Scientist: The target is a DUF6334 family protein from Alphaproteobacteria: MSGLQFDWEAVAHKAVLQVMGRNERRMSDGSLSWDALALTVGDNAVVLTVTADTDEIVVCHEPVPRCEDWLVVPALADAVGKRLGWCWVATNYLGYRDSFTLALGDVAPDALEPRLTFLAEGCSLSCFNLTPRNA

The starting minibinder is: MKKAEVIFLDGDMTLEELAEKVKKELKEAKDPARVMVYLFEEDDDTDLVARLAELLGLEDVHISVFKPAPDPKDKKKYKGFINKLID

Backbone model:
Amino acid sequence: MSGLQFDWEAVAHKAVLQVMGRNERRMSDGSLSWDALALTVGDNAVVLTVTADTDEIVVCHEPVPRCEDWLVVPALADAVGKRLGWCWVATNYLGYRDSFTLALGDVAPDALEPRLTFLAEGCSLSCFNLTPRNA
Amino acid sequence: MKKAEVIFLDGDMTLEELAEKVKKELKEAKDPARVMVYLFEEDDDTDLVARLAELLGLEDVHISVFKPAPDPKDKKKYKGFINKLID
């Protein structure tokens, strides 16, 4: 099962116009977490949320959030202007889909390397930039 | 923003082969606490993931089965891409 609640073709290859988040928190290690994130694409968004019981990531396609609870996420500004590429889900040892990984392209849409992983943990989301192994 | 080193492995390897390869990569990692191990496996073989996590210490390494969210239209092109990631 893919873990997506929509057909990815609806957003594939389109530019991310903004990244918005809900309830941004600074963790004790200085990193950031959110209750939800939205990657806006045209009038809609790829919306990431977390299930309360199993810490599974849910990926939906919804209208751009317009509530005052959603704020621009400056920490993910590098994603703005990039095109959505391949995406992956990862399943942990308990069988829960706890992460969503995304490729982002600059100019050429054939950039298929995983760049960001969003991880569901503690009923919230965190985000990791993936480092190439040959560094 | 956090950084993670990612290791892509072929899930068709034996548990012993996987464990040895992950141990080698962890020794070479700049920050072993920030390593994610993603196994390319056609089945959701969570037993293999659990056993590998036990050998390596769960709290030090994130290990998961890694699958494309949408099914690839061109499976041959996708397999070629996966092989490049595994190296």

Colleague: All structures and binding effects here are computed predictions, not measurements.

Scientist: Binder Tyr38 rests on target Ala90, and binder Thr46 grazes the target's Tyr93 loop. What do Y38R and T46V do?

Colleague: They are predicted to impair binding severely. No reliable pose emerges, so contacts cannot explain why.

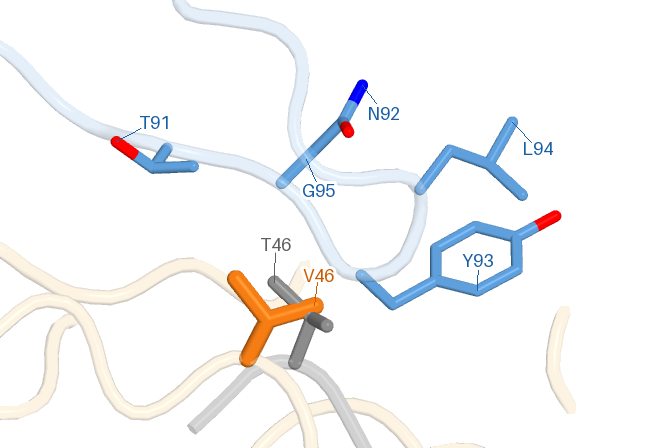
T46V beside target Thr91 to Gly95, with the old side chain gray, the new one orange and target residues blue. Only one of the repeated predictions is pictured each time, with dashes for its possible hydrogen bonds; a bond that most other predictions lack is treated as absent in the text.

Scientist: What about E25Q, E28T and V65I? The binder's Glu25 pairs with target Arg133, its Glu28 brushes that arginine, and its Val65 shares a backbone hydrogen bond with target Thr91.

Colleague: A large predicted loss, with the binder's placement uncertain. Neutralizing Glu25 removes a charge pair, which may contribute.

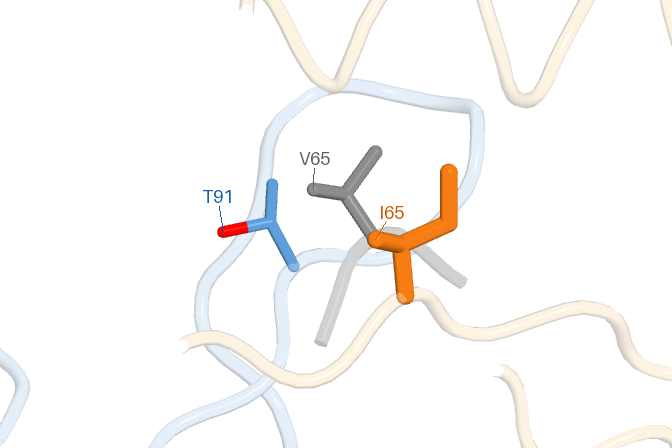
V65I next to target Thr91.

Scientist: And F81L with L85R? Binder Phe81 lies against target Trp88, Leu112 and Glu113, and binder Leu85 against target Pro114.

Colleague: These mutations are predicted to destabilize the complex greatly. There is no dependable pose, but losing a ring and adding a charge could suit this mostly nonpolar patch poorly.

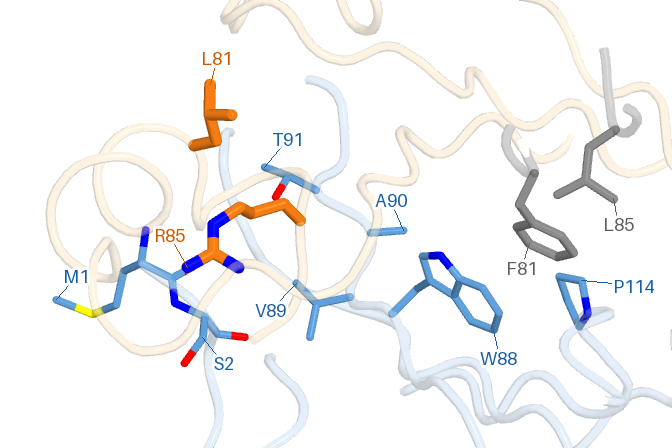
F81L and L85R, overlaid on the parent's pose, near target Trp88 and Pro114.

Scientist: Next are T46E, V49L and F66A. Binder Thr46 skims target Tyr93, binder Val49 leans on it, and binder Phe66 covers target Trp88 and Thr101.

Colleague: This variant is predicted to diminish binding. Glu46 finds no steady partner, Leu49 keeps target Tyr93, and Ala66 retains only target Trp88. Binder Glu5 also loses its salt bridge to target Arg133, so the cost may be spread out.

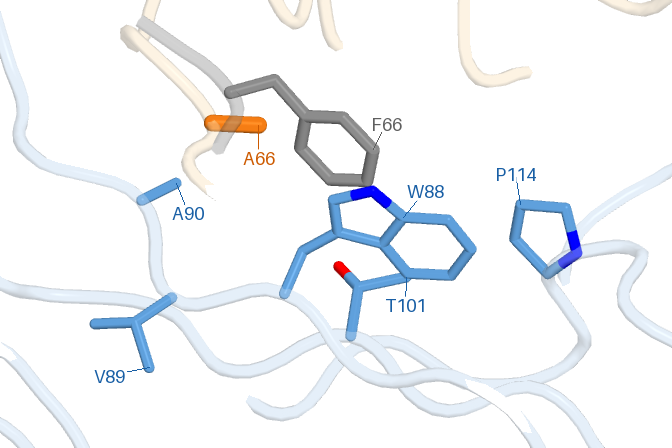
F66A facing target Trp88 and Thr101.

Scientist: Suppose that same ring changes by F66Y, alongside E28A and I63E? Binder Glu28 and Ile63 only brush target Arg133 and Asn92, respectively.

Colleague: The predicted loss is large. The pose shifts, and although Ala28's backbone bonds to target Arg133, neither Glu63 nor Tyr66 holds a steady contact. Added polarity may unsettle this binder strand.

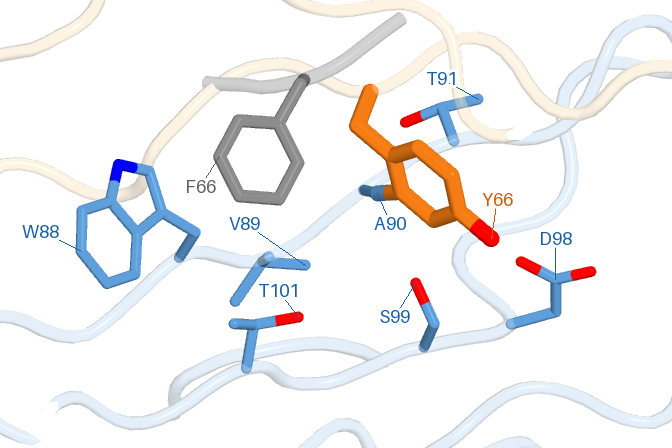
F66Y near target Trp88, Ser99 and Thr101.

Scientist: How about V65W, F66G and A69Y? The first two sit at target Thr91 and Trp88, while binder Ala69 touches target Leu4, Cys87 and Trp88.

Colleague: Predicted binding is essentially unchanged, and the parent sequence stays. In a shifted pose, Trp65 lies against target Thr91, Tyr69 meets target Leu4 and Trp8, and Gly66 hardly touches anything. The new rings may offset the lost one.

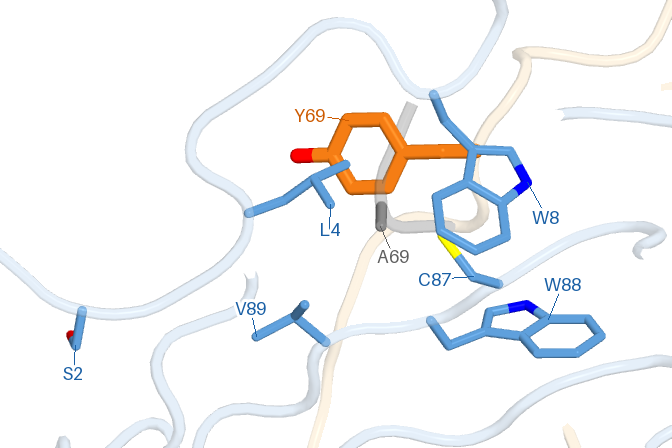
A69Y among target Leu4, Trp8 and Cys87.

Scientist: Take A4Q, Y38M and T46V. Binder Ala4 sits on target Phe128 and pairs with the backbone of target Asn129 and Thr131. The other two lie at target Ala90 and the Tyr93 loop.

Colleague: They are predicted to diminish binding sharply, leaving no trustworthy pose. Glutamine might crowd the paired strands, though its effect is not isolated.

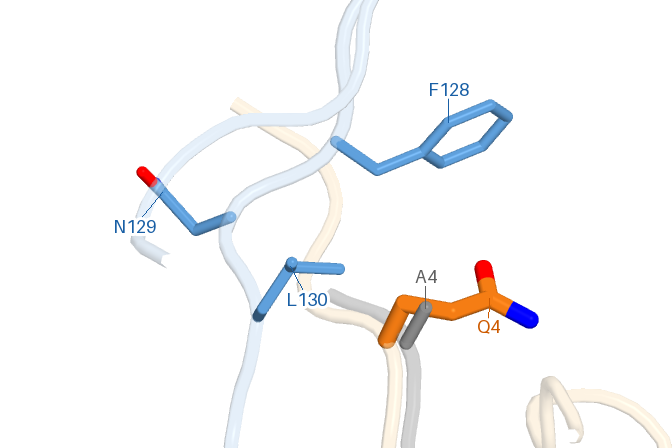
A4Q beside target Phe128, Asn129 and Leu130.

Scientist: What of A69L, P70N and L85F? Binder Ala69 and Pro70 both contact target Cys87, the proline also meets target Trp8, and binder Leu85 touches target Pro114.

Colleague: A predicted loss. Leu69 adds target Val89 and Phe100, Asn70 hydrogen-bonds to target Cys87's backbone, and Phe85 trades target Pro114 for Pro132, Asn134 and Ala135. Perhaps these contacts cannot repay the lost packing.

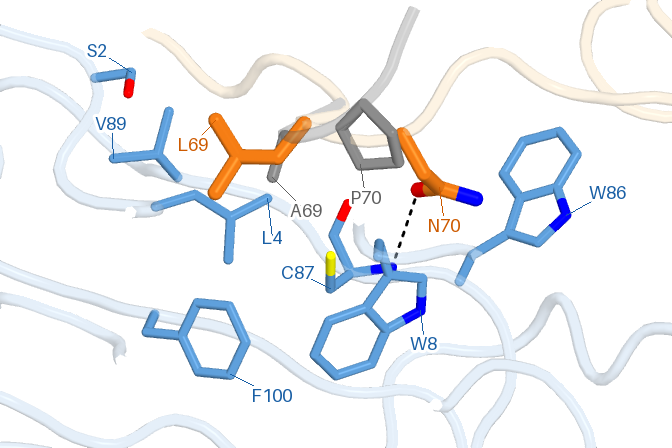
A69L and P70N near target Trp8, Cys87 and Phe100.

Scientist: And E28Q, A50V and A69M? The original residues graze target Arg133, touch target Tyr93 and nestle against target Leu4, Cys87 and Trp88, respectively.

Colleague: The set is predicted to impair binding greatly. Gln28 and Val50 keep their partners, Met69 packs against target Leu4 and Val89, and binder Pro70 leaves target Cys87. Such modest changes do not explain so large a drop.

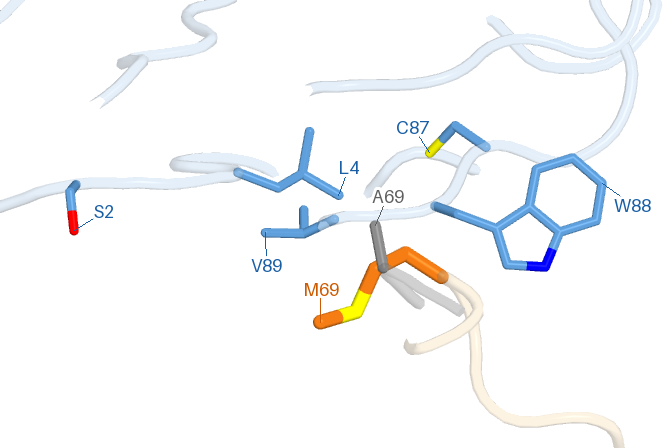
A69M near target Leu4, Cys87 and Val89.

Scientist: Binder Met36 covers target Thr117 and Phe128, and binder Phe81 sits on the target's Trp88 patch. How do M36I and F81H fare?

Colleague: They are predicted to destabilize the complex severely, and the pose is unresolved. Histidine may be too polar there, but either mutation could be responsible.

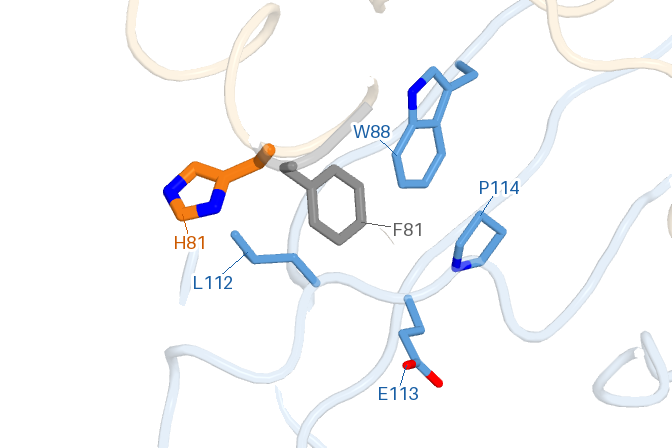
F81H, overlaid on the parent's pose, near target Trp88 and Leu112.

Scientist: Consider M1R, E28D and K67V. Binder Met1 lies on target Ala75, Leu76 and Cys127, binder Glu28 skims target Arg133, and binder Lys67 pairs with target Val89's backbone.

Colleague: A large predicted loss results. Arg1 gains a salt bridge to target Asp78 and the other two keep their contacts, but binder Lys2 loses its bridge to target Asp29. The contacts give no clear cause.

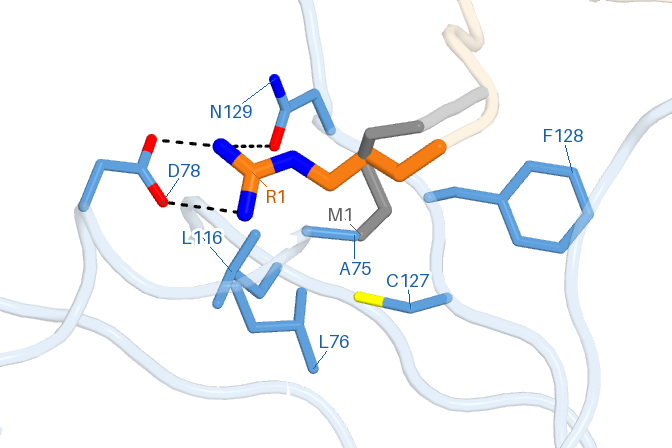
M1R near target Leu76, Asp78 and Asn129.

Scientist: What happens with K3D, F8Y and K67R? Binder Lys3 lightly touches target Phe128, Asn129 and Thr131, binder Phe8 rests on target Pro114, and Lys67 has that backbone bond.

Colleague: They are predicted to improve binding, and this variant becomes the parent sequence. Asp3 hydrogen-bonds to target Asn129, while Tyr8 and Arg67 preserve the old contacts. Binder Lys2 adds a backbone bond to target Cys127, so tighter strand pairing may be responsible.

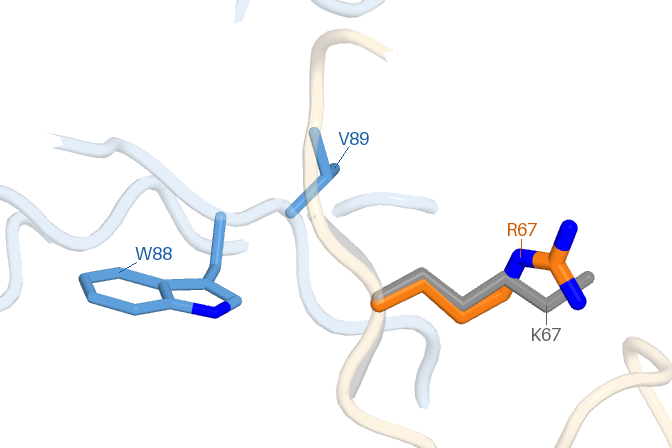
K67R beside target Trp88 and Val89.

Scientist: What about V49Y, K73E and F81K? The original residues lean on target Tyr93, Glu9 and the Trp88 patch, respectively.

Colleague: These are predicted to impair binding sharply, with no credible pose. Burying a charge at 81 is one possible cost.

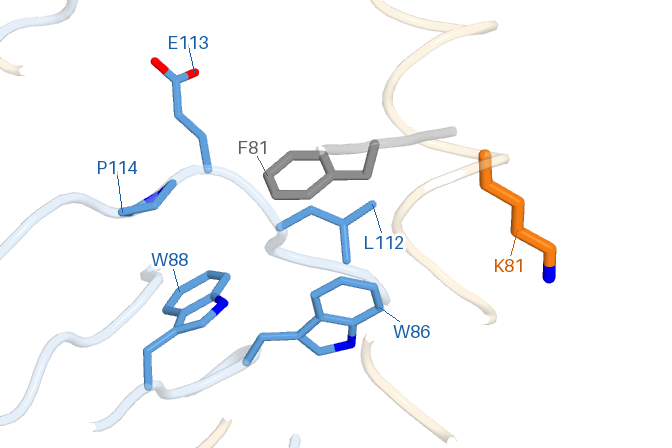
F81K, overlaid on the parent's pose, near target Trp88 and Leu112.

Scientist: And R67V with D87L? Binder Arg67 pairs with target Val89's backbone, and binder Asp87 grazes target Asn134.

Colleague: The predicted loss is large. Val67 keeps the backbone bond, but the pose shifts and Leu87 has no lasting partner. Both Val67 variants lose the bridge to target Asp29, hinting that a long, basic side chain helps position the binder.

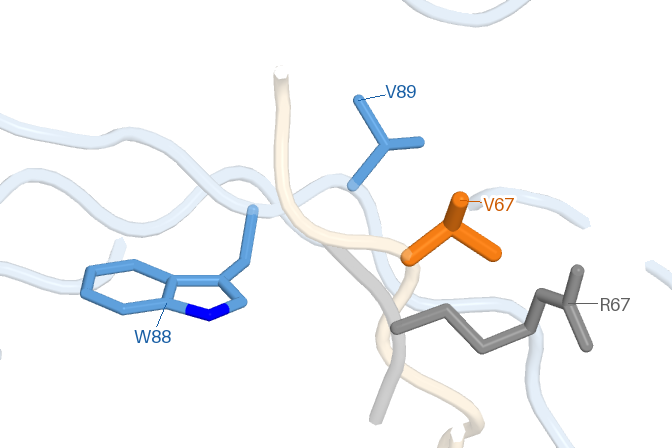
R67V next to target Trp88 and Val89.

Scientist: Take K2P, Y38R and V49A. Binder Lys2 bridges to target Asp29 and touches target Phe128, binder Tyr38 contacts target Ala90 and Thr117, and binder Val49 meets target Tyr93.

Colleague: They are predicted to boost binding, and all three carry forward. Pro2 gives up the salt bridge but keeps target Phe128, Arg38 hydrogen-bonds to target Thr101 and Thr117, and Ala49 stays on target Tyr93. Binder Asp44 gains a bridge to target Arg97. The new polar contacts may help, though Y38R also appears in an earlier predicted loss, so context seems to matter.

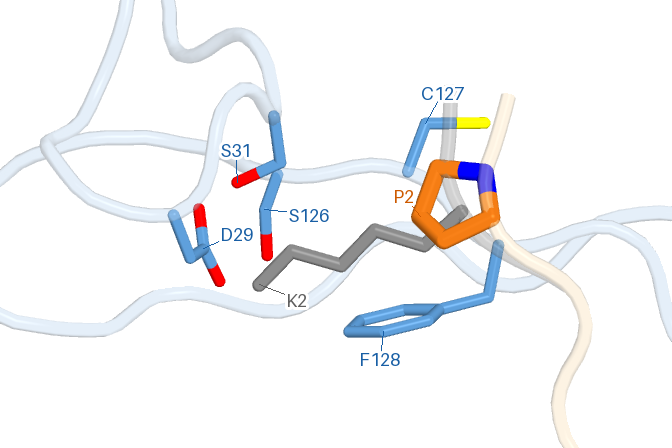
K2P near target Asp29, Ser31 and Phe128.

Scientist: How about E59L, H62Y and V65Q? Binder Glu59 brushes target Tyr93, binder His62 hydrogen-bonds to target Asp98 and touches target Leu119, and binder Val65 pairs with target Thr91.

Colleague: This variant is predicted to diminish binding greatly. Its pose is uncertain, but tyrosine may be too bulky to reproduce histidine's bond.

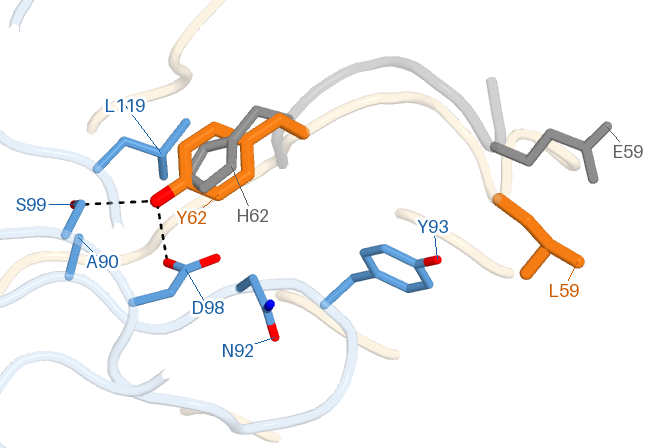
H62Y and E59L near target Tyr93, Asp98 and Leu119.

Scientist: Suppose E59L, beside target Tyr93, comes with R38H, replacing the arginine bonded to target Thr101 and Thr117?

Colleague: A large predicted loss. His38 rests on target Trp88 and Pro114 instead, and Leu59 makes no steady contact. Histidine may be too short to reach the threonines, although E59L could share the blame.

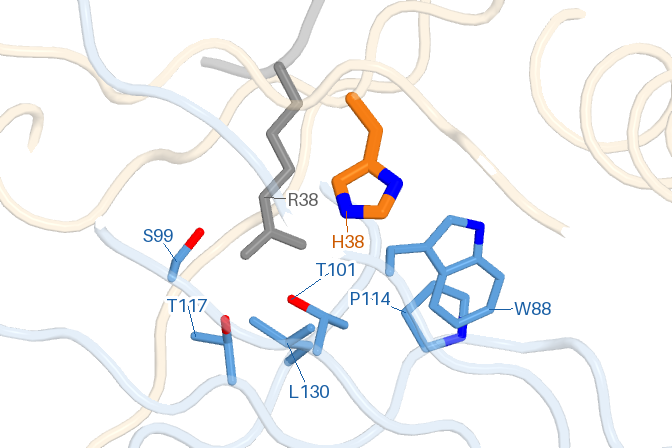
R38H among target Trp88, Thr101, Pro114 and Thr117.

Scientist: What of T46V and P70V? Binder Thr46 now lies against target Thr91 and Tyr93, and binder Pro70 against target Trp8.

Colleague: They are predicted to stabilize the complex, and both are kept. Val46 adds target Gly95, Val70 retains target Trp8, and binder Val65 and Phe66 gain packing against target Thr91 and Pro114, respectively. Broader nonpolar contact may explain it, but T46V also features in two large predicted losses, so any benefit probably depends on its surroundings.

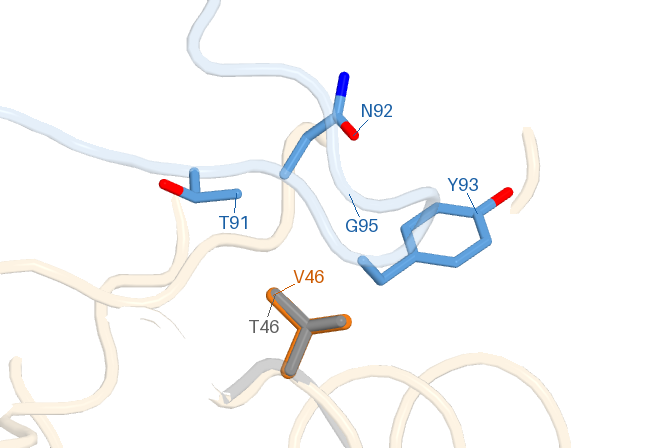
T46V beside target Thr91, Tyr93 and Gly95.

Scientist: Which design is best overall?

Colleague: The one carrying K2P, K3D, F8Y, Y38R, T46V, V49A, K67R and P70V, a large predicted gain over the start: MPDAEVIYLDGDMTLEELAEKVKKELKEAKDPARVMVRLFEEDDDVDLAARLAELLGLEDVHISVFRPAVDPKDKKKYKGFINKLID

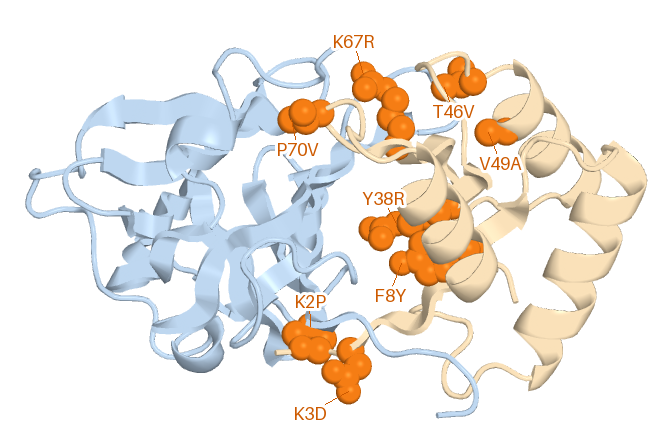
The final complex, with the target pale blue, the binder pale orange and mutated side chains as orange spheres.

Scientist: What does this target want from a binder?

Colleague: The predictions favor backbone pairing along two edges: binder residues 2 to 4 with target Asn129 and Thr131, and binder residues 63 to 69 with target Cys87 to Tyr93. They favor nonpolar cover over target Trp88 and Pro114 from binder Phe66, Phe81 and Leu85, and small nonpolar side chains at binder 46, 50 and 53 around target Tyr93. The preferred polar links join binder Glu25 to target Arg133, binder Arg38 to target Thr101 and Thr117, and binder His62 to target Asp98.

They disfavor variants that replace binder Phe81, enlarge Ala4 or His62, or put valine at 67. Since every mutation comes with others, these preferences remain inferences.